A minibinder against dihydroneopterin aldolase

The target is dihydroneopterin aldolase from Deinococcus: MTSRVVLEGLEFHARHGVYDTEAVLGARFVVDAELHYDFAGLPDDLARAVNYAAVYDAIRDEVTGRRHNLIEVLTDRIARRLLCDQPTLERVVVRVHKPFAPLPGVFRDVYAELELRQDTARA

The starting binder: QELYFDLIESDDPEVGRIFRRAYEKVKPIFFEEHGDDGDNEEELALLVYAYAQQQEEDDPEILARIRAVLASR

Co-folded model of the target and the binder:
Amino acid sequence: MTSRVVLEGLEFHARHGVYDTEAVLGARFVVDAELHYDFAGLPDDLARAVNYAAVYDAIRDEVTGRRHNLIEVLTDRIARRLLCDQPTLERVVVRVHKPFAPLPGVFRDVYAELELRQDTARA
Amino acid sequence: QELYFDLIESDDPEVGRIFRRAYEKVKPIFFEEHGDDGDNEEELALLVYAYAQQQEEDDPEILARIRAVLASR
């Protein structure tokens, strides 16, 4: 079964990165979160669905909270937080984008992506 | 890096001004961490170019011109 709700393109200003320039000036970060759970045939009842407003708040708290050197670490923390907060989820896919990463070149985007299953997170 | 900014201003004065503004923002932070040392010029340039692009992210025409200059390197 492959049903999901996706929060796509959540924009934040934050200070992740290894350089002091990043810690002082900040940068744009974008988060996508795929919330995979079986909602086919679900009753029209908010208590039985994943609360994506709570998901948004958790993502915002993680992105705008503690500073991390690596977007991989931020991605992992968000994914684990979502599975912990929302036991109904079967798995999540989280992407943290840093489109203006300080790299020697021209590129459209840079992002880390993590897929994490509920049973793996509980292990 | 200063000479490169001068060449850019000769070809595209608006992009050149954008890079110089970004440089003025980044330079004091960079000097505070690394000192006024020429050995880190490539790192300084990366940070300047990233910051300049981000400041113009809402202007696709200007951003494309910035990226064209960077790609010619």

All structures here are predicted, and every verdict on binding is computed from them rather than measured.

Mutant 1. With E to I at position 57 and R to V at position 67, the binder is predicted to be far looser than the reference, the best design so far and here the starting sequence. The binder's loop residue E57 forms a salt bridge with target R28, and R67 in helix 4 hydrogen-bonds to the backbone of target F107. Short hydrocarbon side chains can do neither, which may be why the mutant cannot be placed reliably.

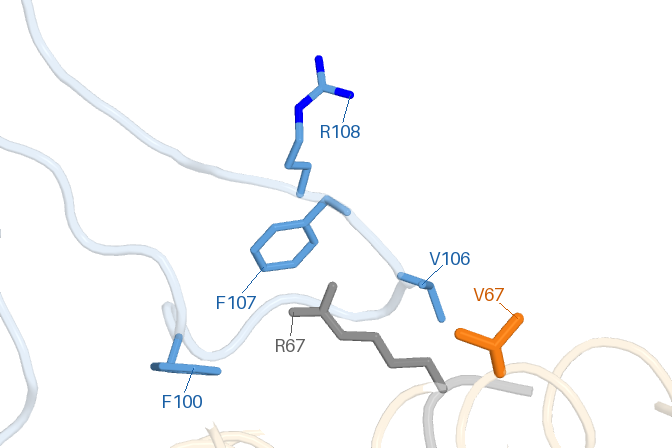
R to V at position 67 near target V106 and F107, overlaid on the earlier design's pose, with the old side chain gray, the new one orange and target residues blue. Each close-up shows one of several predicted models, with close polar atoms joined by dashes; a bond that most other predictions lack is treated as absent in the text.

Mutant 2. As for Q to M at position 53 and E to A at position 57, the binder ends up binding worse in the model. Both new side chains still touch target F100, but alanine gives up the salt bridge to R28. Among other shifts, binder L47 leaves target P102, so the charge pair need not be the whole explanation.

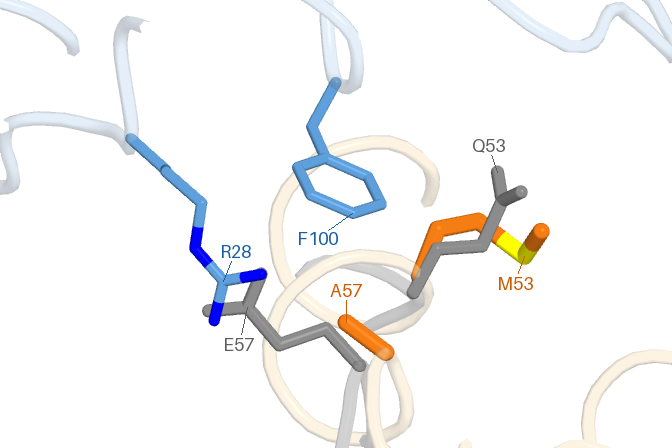
E to A at position 57 and Q to M at position 53, with target R28 and F100.

Mutant 3. Once E to I at position 43 and A to L at position 50 are introduced, the binder is expected to hold the target more loosely. Both sit in helix 3, E43 against target Y19 and A50 against P102. No dependable pose emerges. I suspect leucine crowds the proline, though either swap could be responsible.

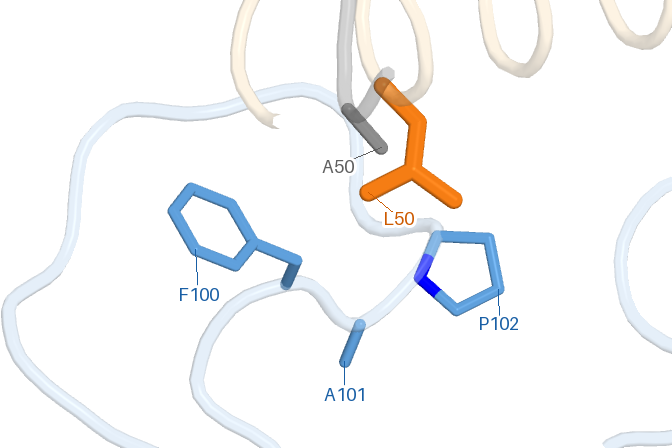
A to L at position 50, beside target F100, A101 and P102.

Mutant 4. Swapping I to Y at position 29 and L to E at position 46 gives a large predicted regression. In the reference, I29 in helix 2 nestles against target D20, T21, V24 and L25, while L46 covers target P102, L103 and P104. The mutant's placement is uncertain, but a carboxylate on that nonpolar loop would plausibly be costly, and tyrosine may fit poorly too.

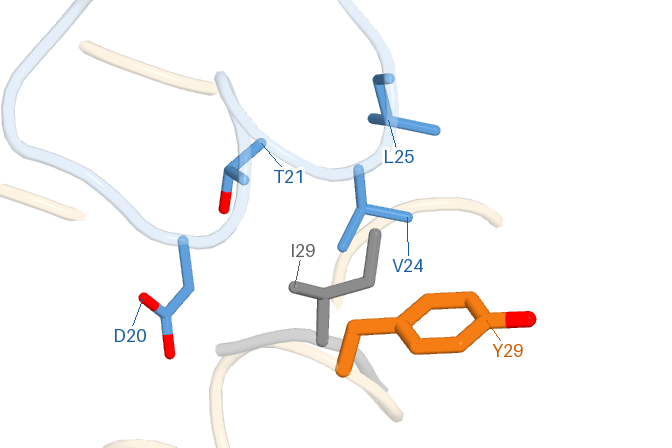
I to Y at position 29, overlaid on the earlier design's pose, with target D20, T21, V24 and L25.

Mutant 5. The computed effect of E to D at position 33 and Q to Y at position 53 is strongly detrimental. Binder E33 lies close to the like-charged target D20, and aspartate keeps that charge on a shorter arm. Tyrosine puts a rigid ring where flexible Q53 meets target F100. Without a trustworthy pose, I cannot tell which matters.

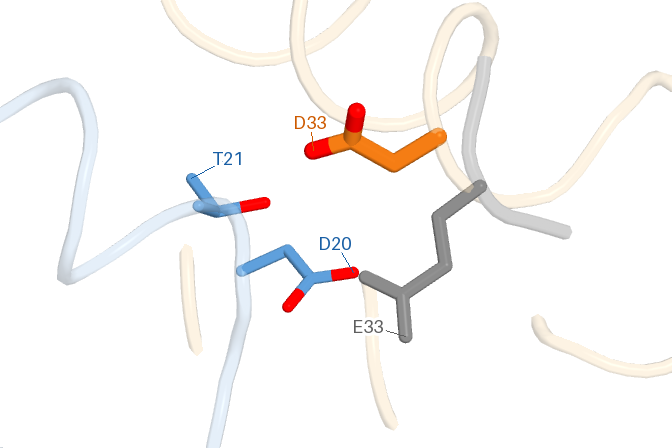
E to D at position 33, near target D20 and T21.

Mutant 6. For L to P at position 47 and Q to E at position 54, predicted binding deteriorates. Binder L47 touches target Y19, T21 and P102, and Q54 hydrogen-bonds to the backbone of target R28. Proline tends to disrupt a helix, and glutamate lacks the amide's hydrogen-bond donor. Either could explain why the model finds no settled arrangement.

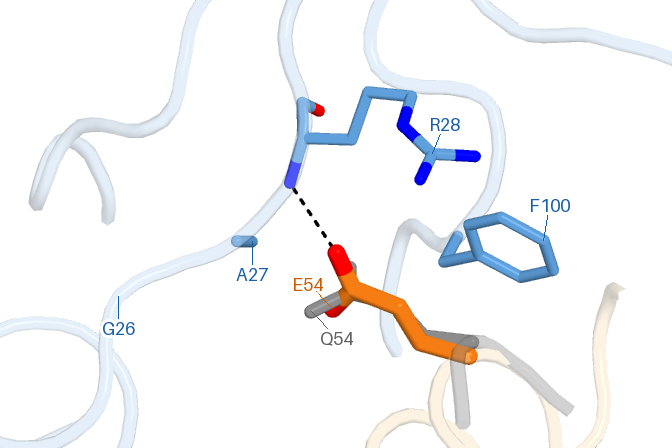
Q to E at position 54, with target A27, R28 and F100.

Mutant 7. With A to V at position 50 and R to L at position 67, the binder is predicted to be much looser than the reference. Valine adds a branch right against target P102, while leucine cannot reproduce arginine's hydrogen bond to target F107. The pose is unreliable, and both positions have appeared only in paired swaps, so the blame stays shared.

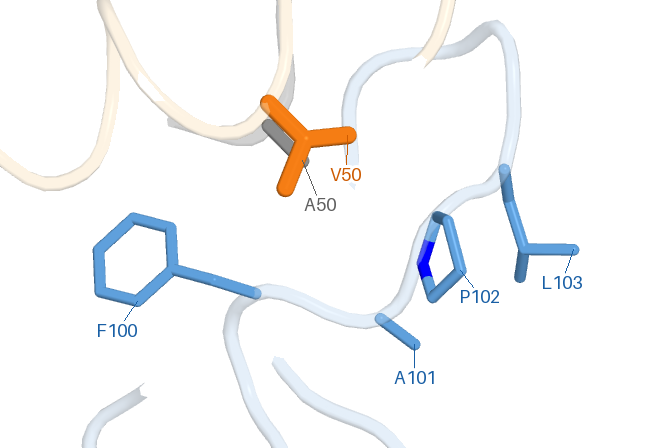
A to V at position 50, beside target F100 to L103.

Mutant 8. As for E to M at position 33 and Q to S at position 54, modelled binding ends up about as before. Methionine removes the like charge beside target D20 and also reaches V24. Serine still touches target F100 but loses A27 and the hydrogen bond to R28. A gain may cancel a loss, or neither may matter much. The reference stays.

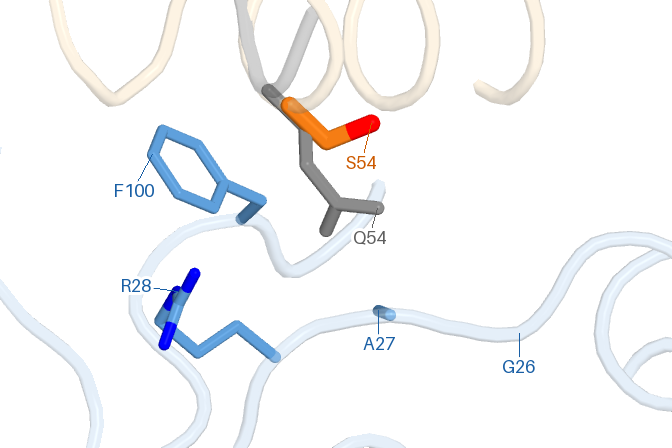
Q to S at position 54, with target A27, R28 and F100.

Mutant 9. Once I to Y at position 29 and Q to T at position 54 are in place, the binder is expected to bind more loosely. Tyrosine keeps target T21, V24 and L25 but not D20. Threonine retains target A27 while losing F100 and the hydrogen bond to R28. Since mutant 8 lost that bond without an overall penalty, I suspect the tyrosine or the departure from F100.

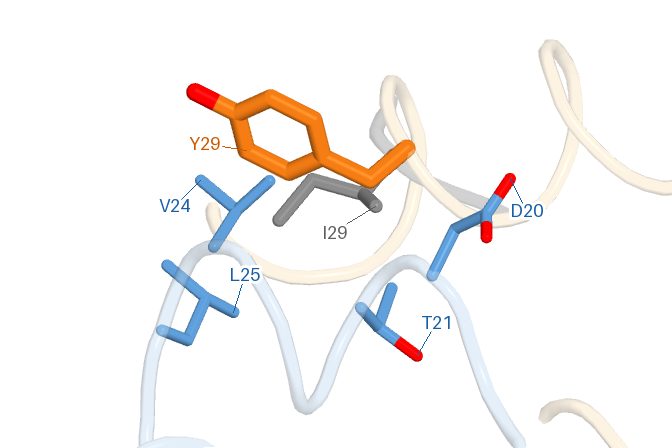
I to Y at position 29, against target D20, T21, V24 and L25.

Mutant 10. Swapping E to R at position 43 and Q to R at position 53 is a predicted step down from the reference. These helix 3 positions face target Y19 and F100. Arginine can stack on aromatic rings, but its length and charge may be awkward here. That remains a guess, because the complex is not modelled convincingly.

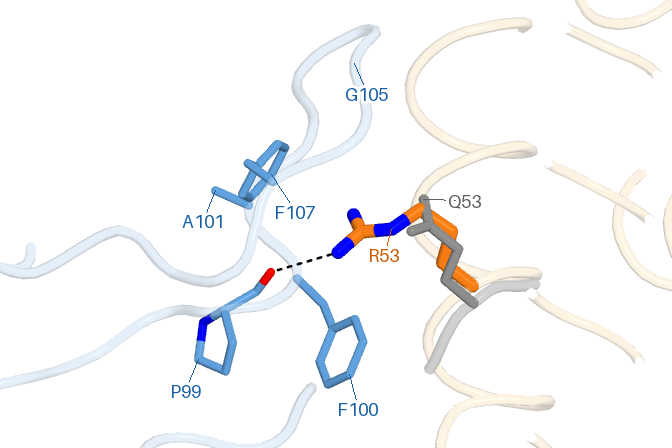
Q to R at position 53, near target F100, A101 and F107.

Mutant 11. The computed effect of E to D at position 42 and Q to N at position 54 is favorable. Position 42 has no persistent target contact before or after. N54 keeps target A27, F100 and the hydrogen bond to the R28 backbone, and binder L63 now joins in against F100. The shorter amide may allow a snugger fit, although an indirect contribution from D42 is possible. Both swaps carry forward into the new reference.

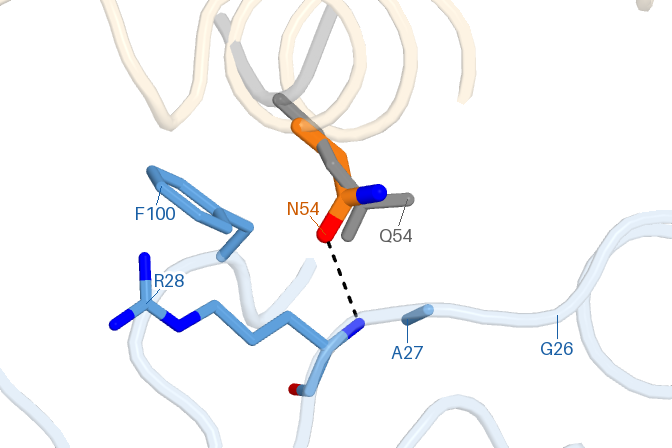
Q to N at position 54, with target A27, R28 and F100.

Mutant 12. For A to I at position 50 and A to V at position 71, predicted binding deteriorates sharply. Position 71 only grazes target V106 either way. I50 reaches target A101 as well as P102, but binder L47 loses P102, L63 loses F100, and N54 shifts its hydrogen bond from target R28 to G26. The larger side chain seems to wedge its neighbours out of position.

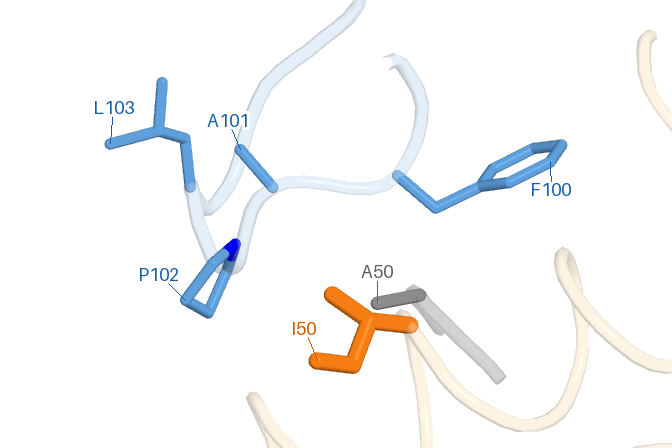
A to I at position 50, beside target F100 to L103.

Mutant 13. With E to L at position 43 and E to R at position 57, the binder is predicted to be tighter than the reference. Leucine offers target Y19 a nonpolar partner. R57 still lies along target R28 and F100, although it trades a salt bridge for a like-charge pairing, so that bridge appears dispensable. Binder E33 and Y49 also gain hydrogen bonds to the backbones of target D20 and G105, respectively. Neither swap can be credited alone, and both enter the reference.

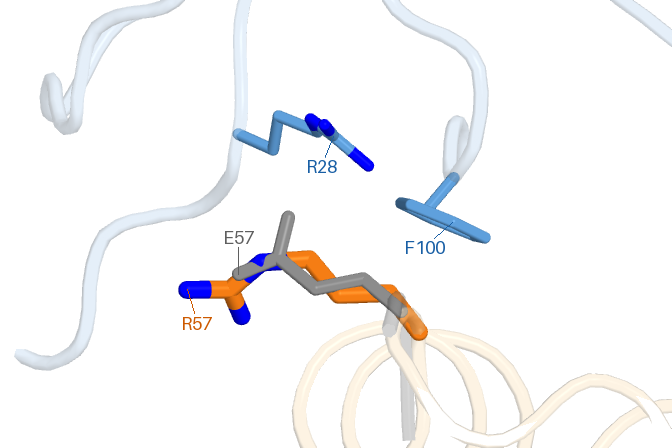
E to R at position 57, with target R28 and F100.

Mutant 14. As for L to N at position 47 and A to S at position 50, the binder ends up binding worse in the model. Serine stays against target P102 and adds a hydrogen bond to the F100 backbone. Asparagine keeps target Y19 and T21 but lets go of P102. The new bond apparently does not repay the loss of nonpolar cover around the proline.

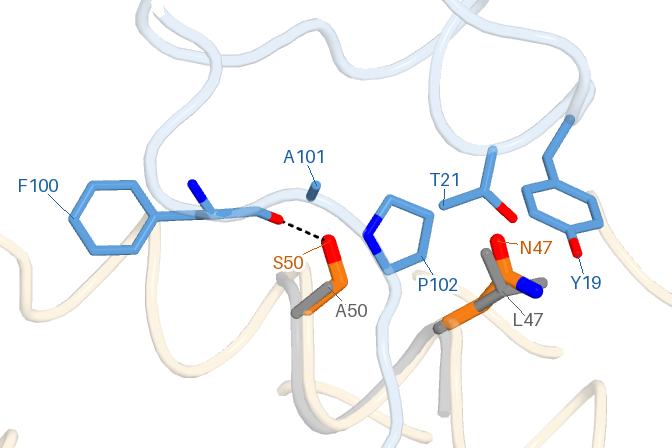
L to N at position 47 and A to S at position 50, with target Y19, T21, F100 and P102.

Mutant 15. Once A to K at position 50 and D to Q at position 58 are introduced, the binder is expected to bind far more loosely. Lysine brings bulk and charge to the close approach to target P102, and glutamine removes a negative charge at the edge of target R28. No credible pose results. The earlier swaps at position 50 make lysine my main suspect.

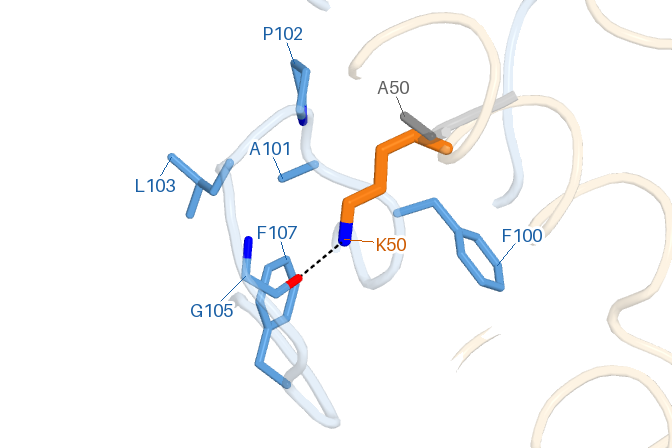
A to K at position 50, near target F100, P102 and L103.

Mutant 16. Swapping E to K at position 33 and R to L at position 57 gives a predicted regression. Lysine might seem a natural partner for target D20, yet it scarcely reaches it, and the backbone hydrogen bond made by E33 disappears. L57 keeps target R28 and F100, while binder V26 loses target T21. Removing the like-charge pairings evidently does not make up for what is lost.

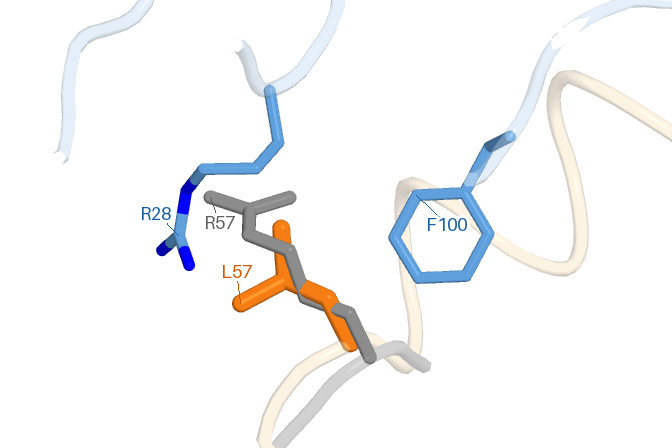
R to L at position 57, with target R28 and F100.

Mutant 17. The computed effect of E to N at position 9 and L to Y at position 70 is favorable. Position 9, in helix 1, has no lasting target contact in either form. In helix 4, L70 touches target P104 and G105, whereas Y70 touches only P104. Aromatic rings often sit well against proline, but the contacts alone do not explain the gain. Both swaps are kept.

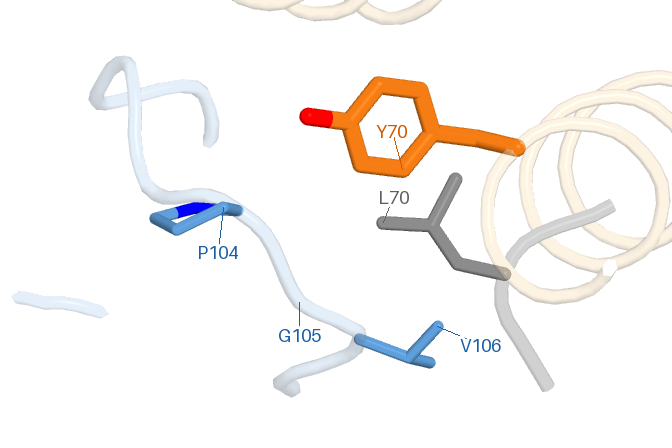
L to Y at position 70, with target P104, G105 and V106.

Mutant 17 is the best design overall, with a confidently modelled interface and far better predicted binding than the start. It carries N9, D42, L43, N54, R57 and Y70.

The final binder: QELYFDLINSDDPEVGRIFRRAYEKVKPIFFEEHGDDGDNEDLLALLVYAYAQNQERDDPEILARIRAVYASR

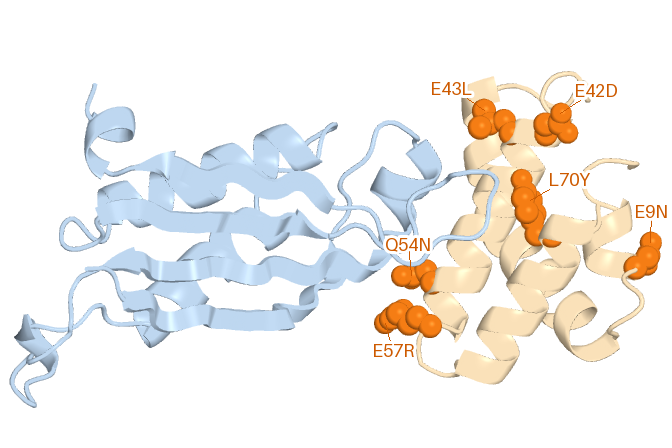
The whole final complex, with the target pale blue, the binder pale orange and side chains that differ from the start as orange spheres.

The predictions favor a binder that covers the target's F100 to V106 loop closely, mainly through helix 3. They prefer alanine at binder position 50, against target P102, flanked by nonpolar L46 and L47. Target F100 is surrounded by binder Q53, N54, R57 and L63, with the short amide of N54 bonding to the target's R28 backbone and binder D58 forming a salt bridge with R28. Farther along the loop, binder Y70, Y49 and R67 meet target P104, G105 and V106, respectively.

On the target's Y19 to L25 stretch, the favored partners are hydrophobic: binder L43 and L47 at Y19, I29 across the short helix, and Y51 at L25. Binder E33 supplies a backbone hydrogen bond to target D20 despite their like charges.

The predictions argue against extra bulk at position 50, proline or polar side chains at 46 and 47, tyrosine at 29, and replacing Q53 or trading R67 for a hydrocarbon. Every swap was tested with a partner, so these preferences are inferences, but close fit and backbone hydrogen bonds appear to count for more here than matching charges.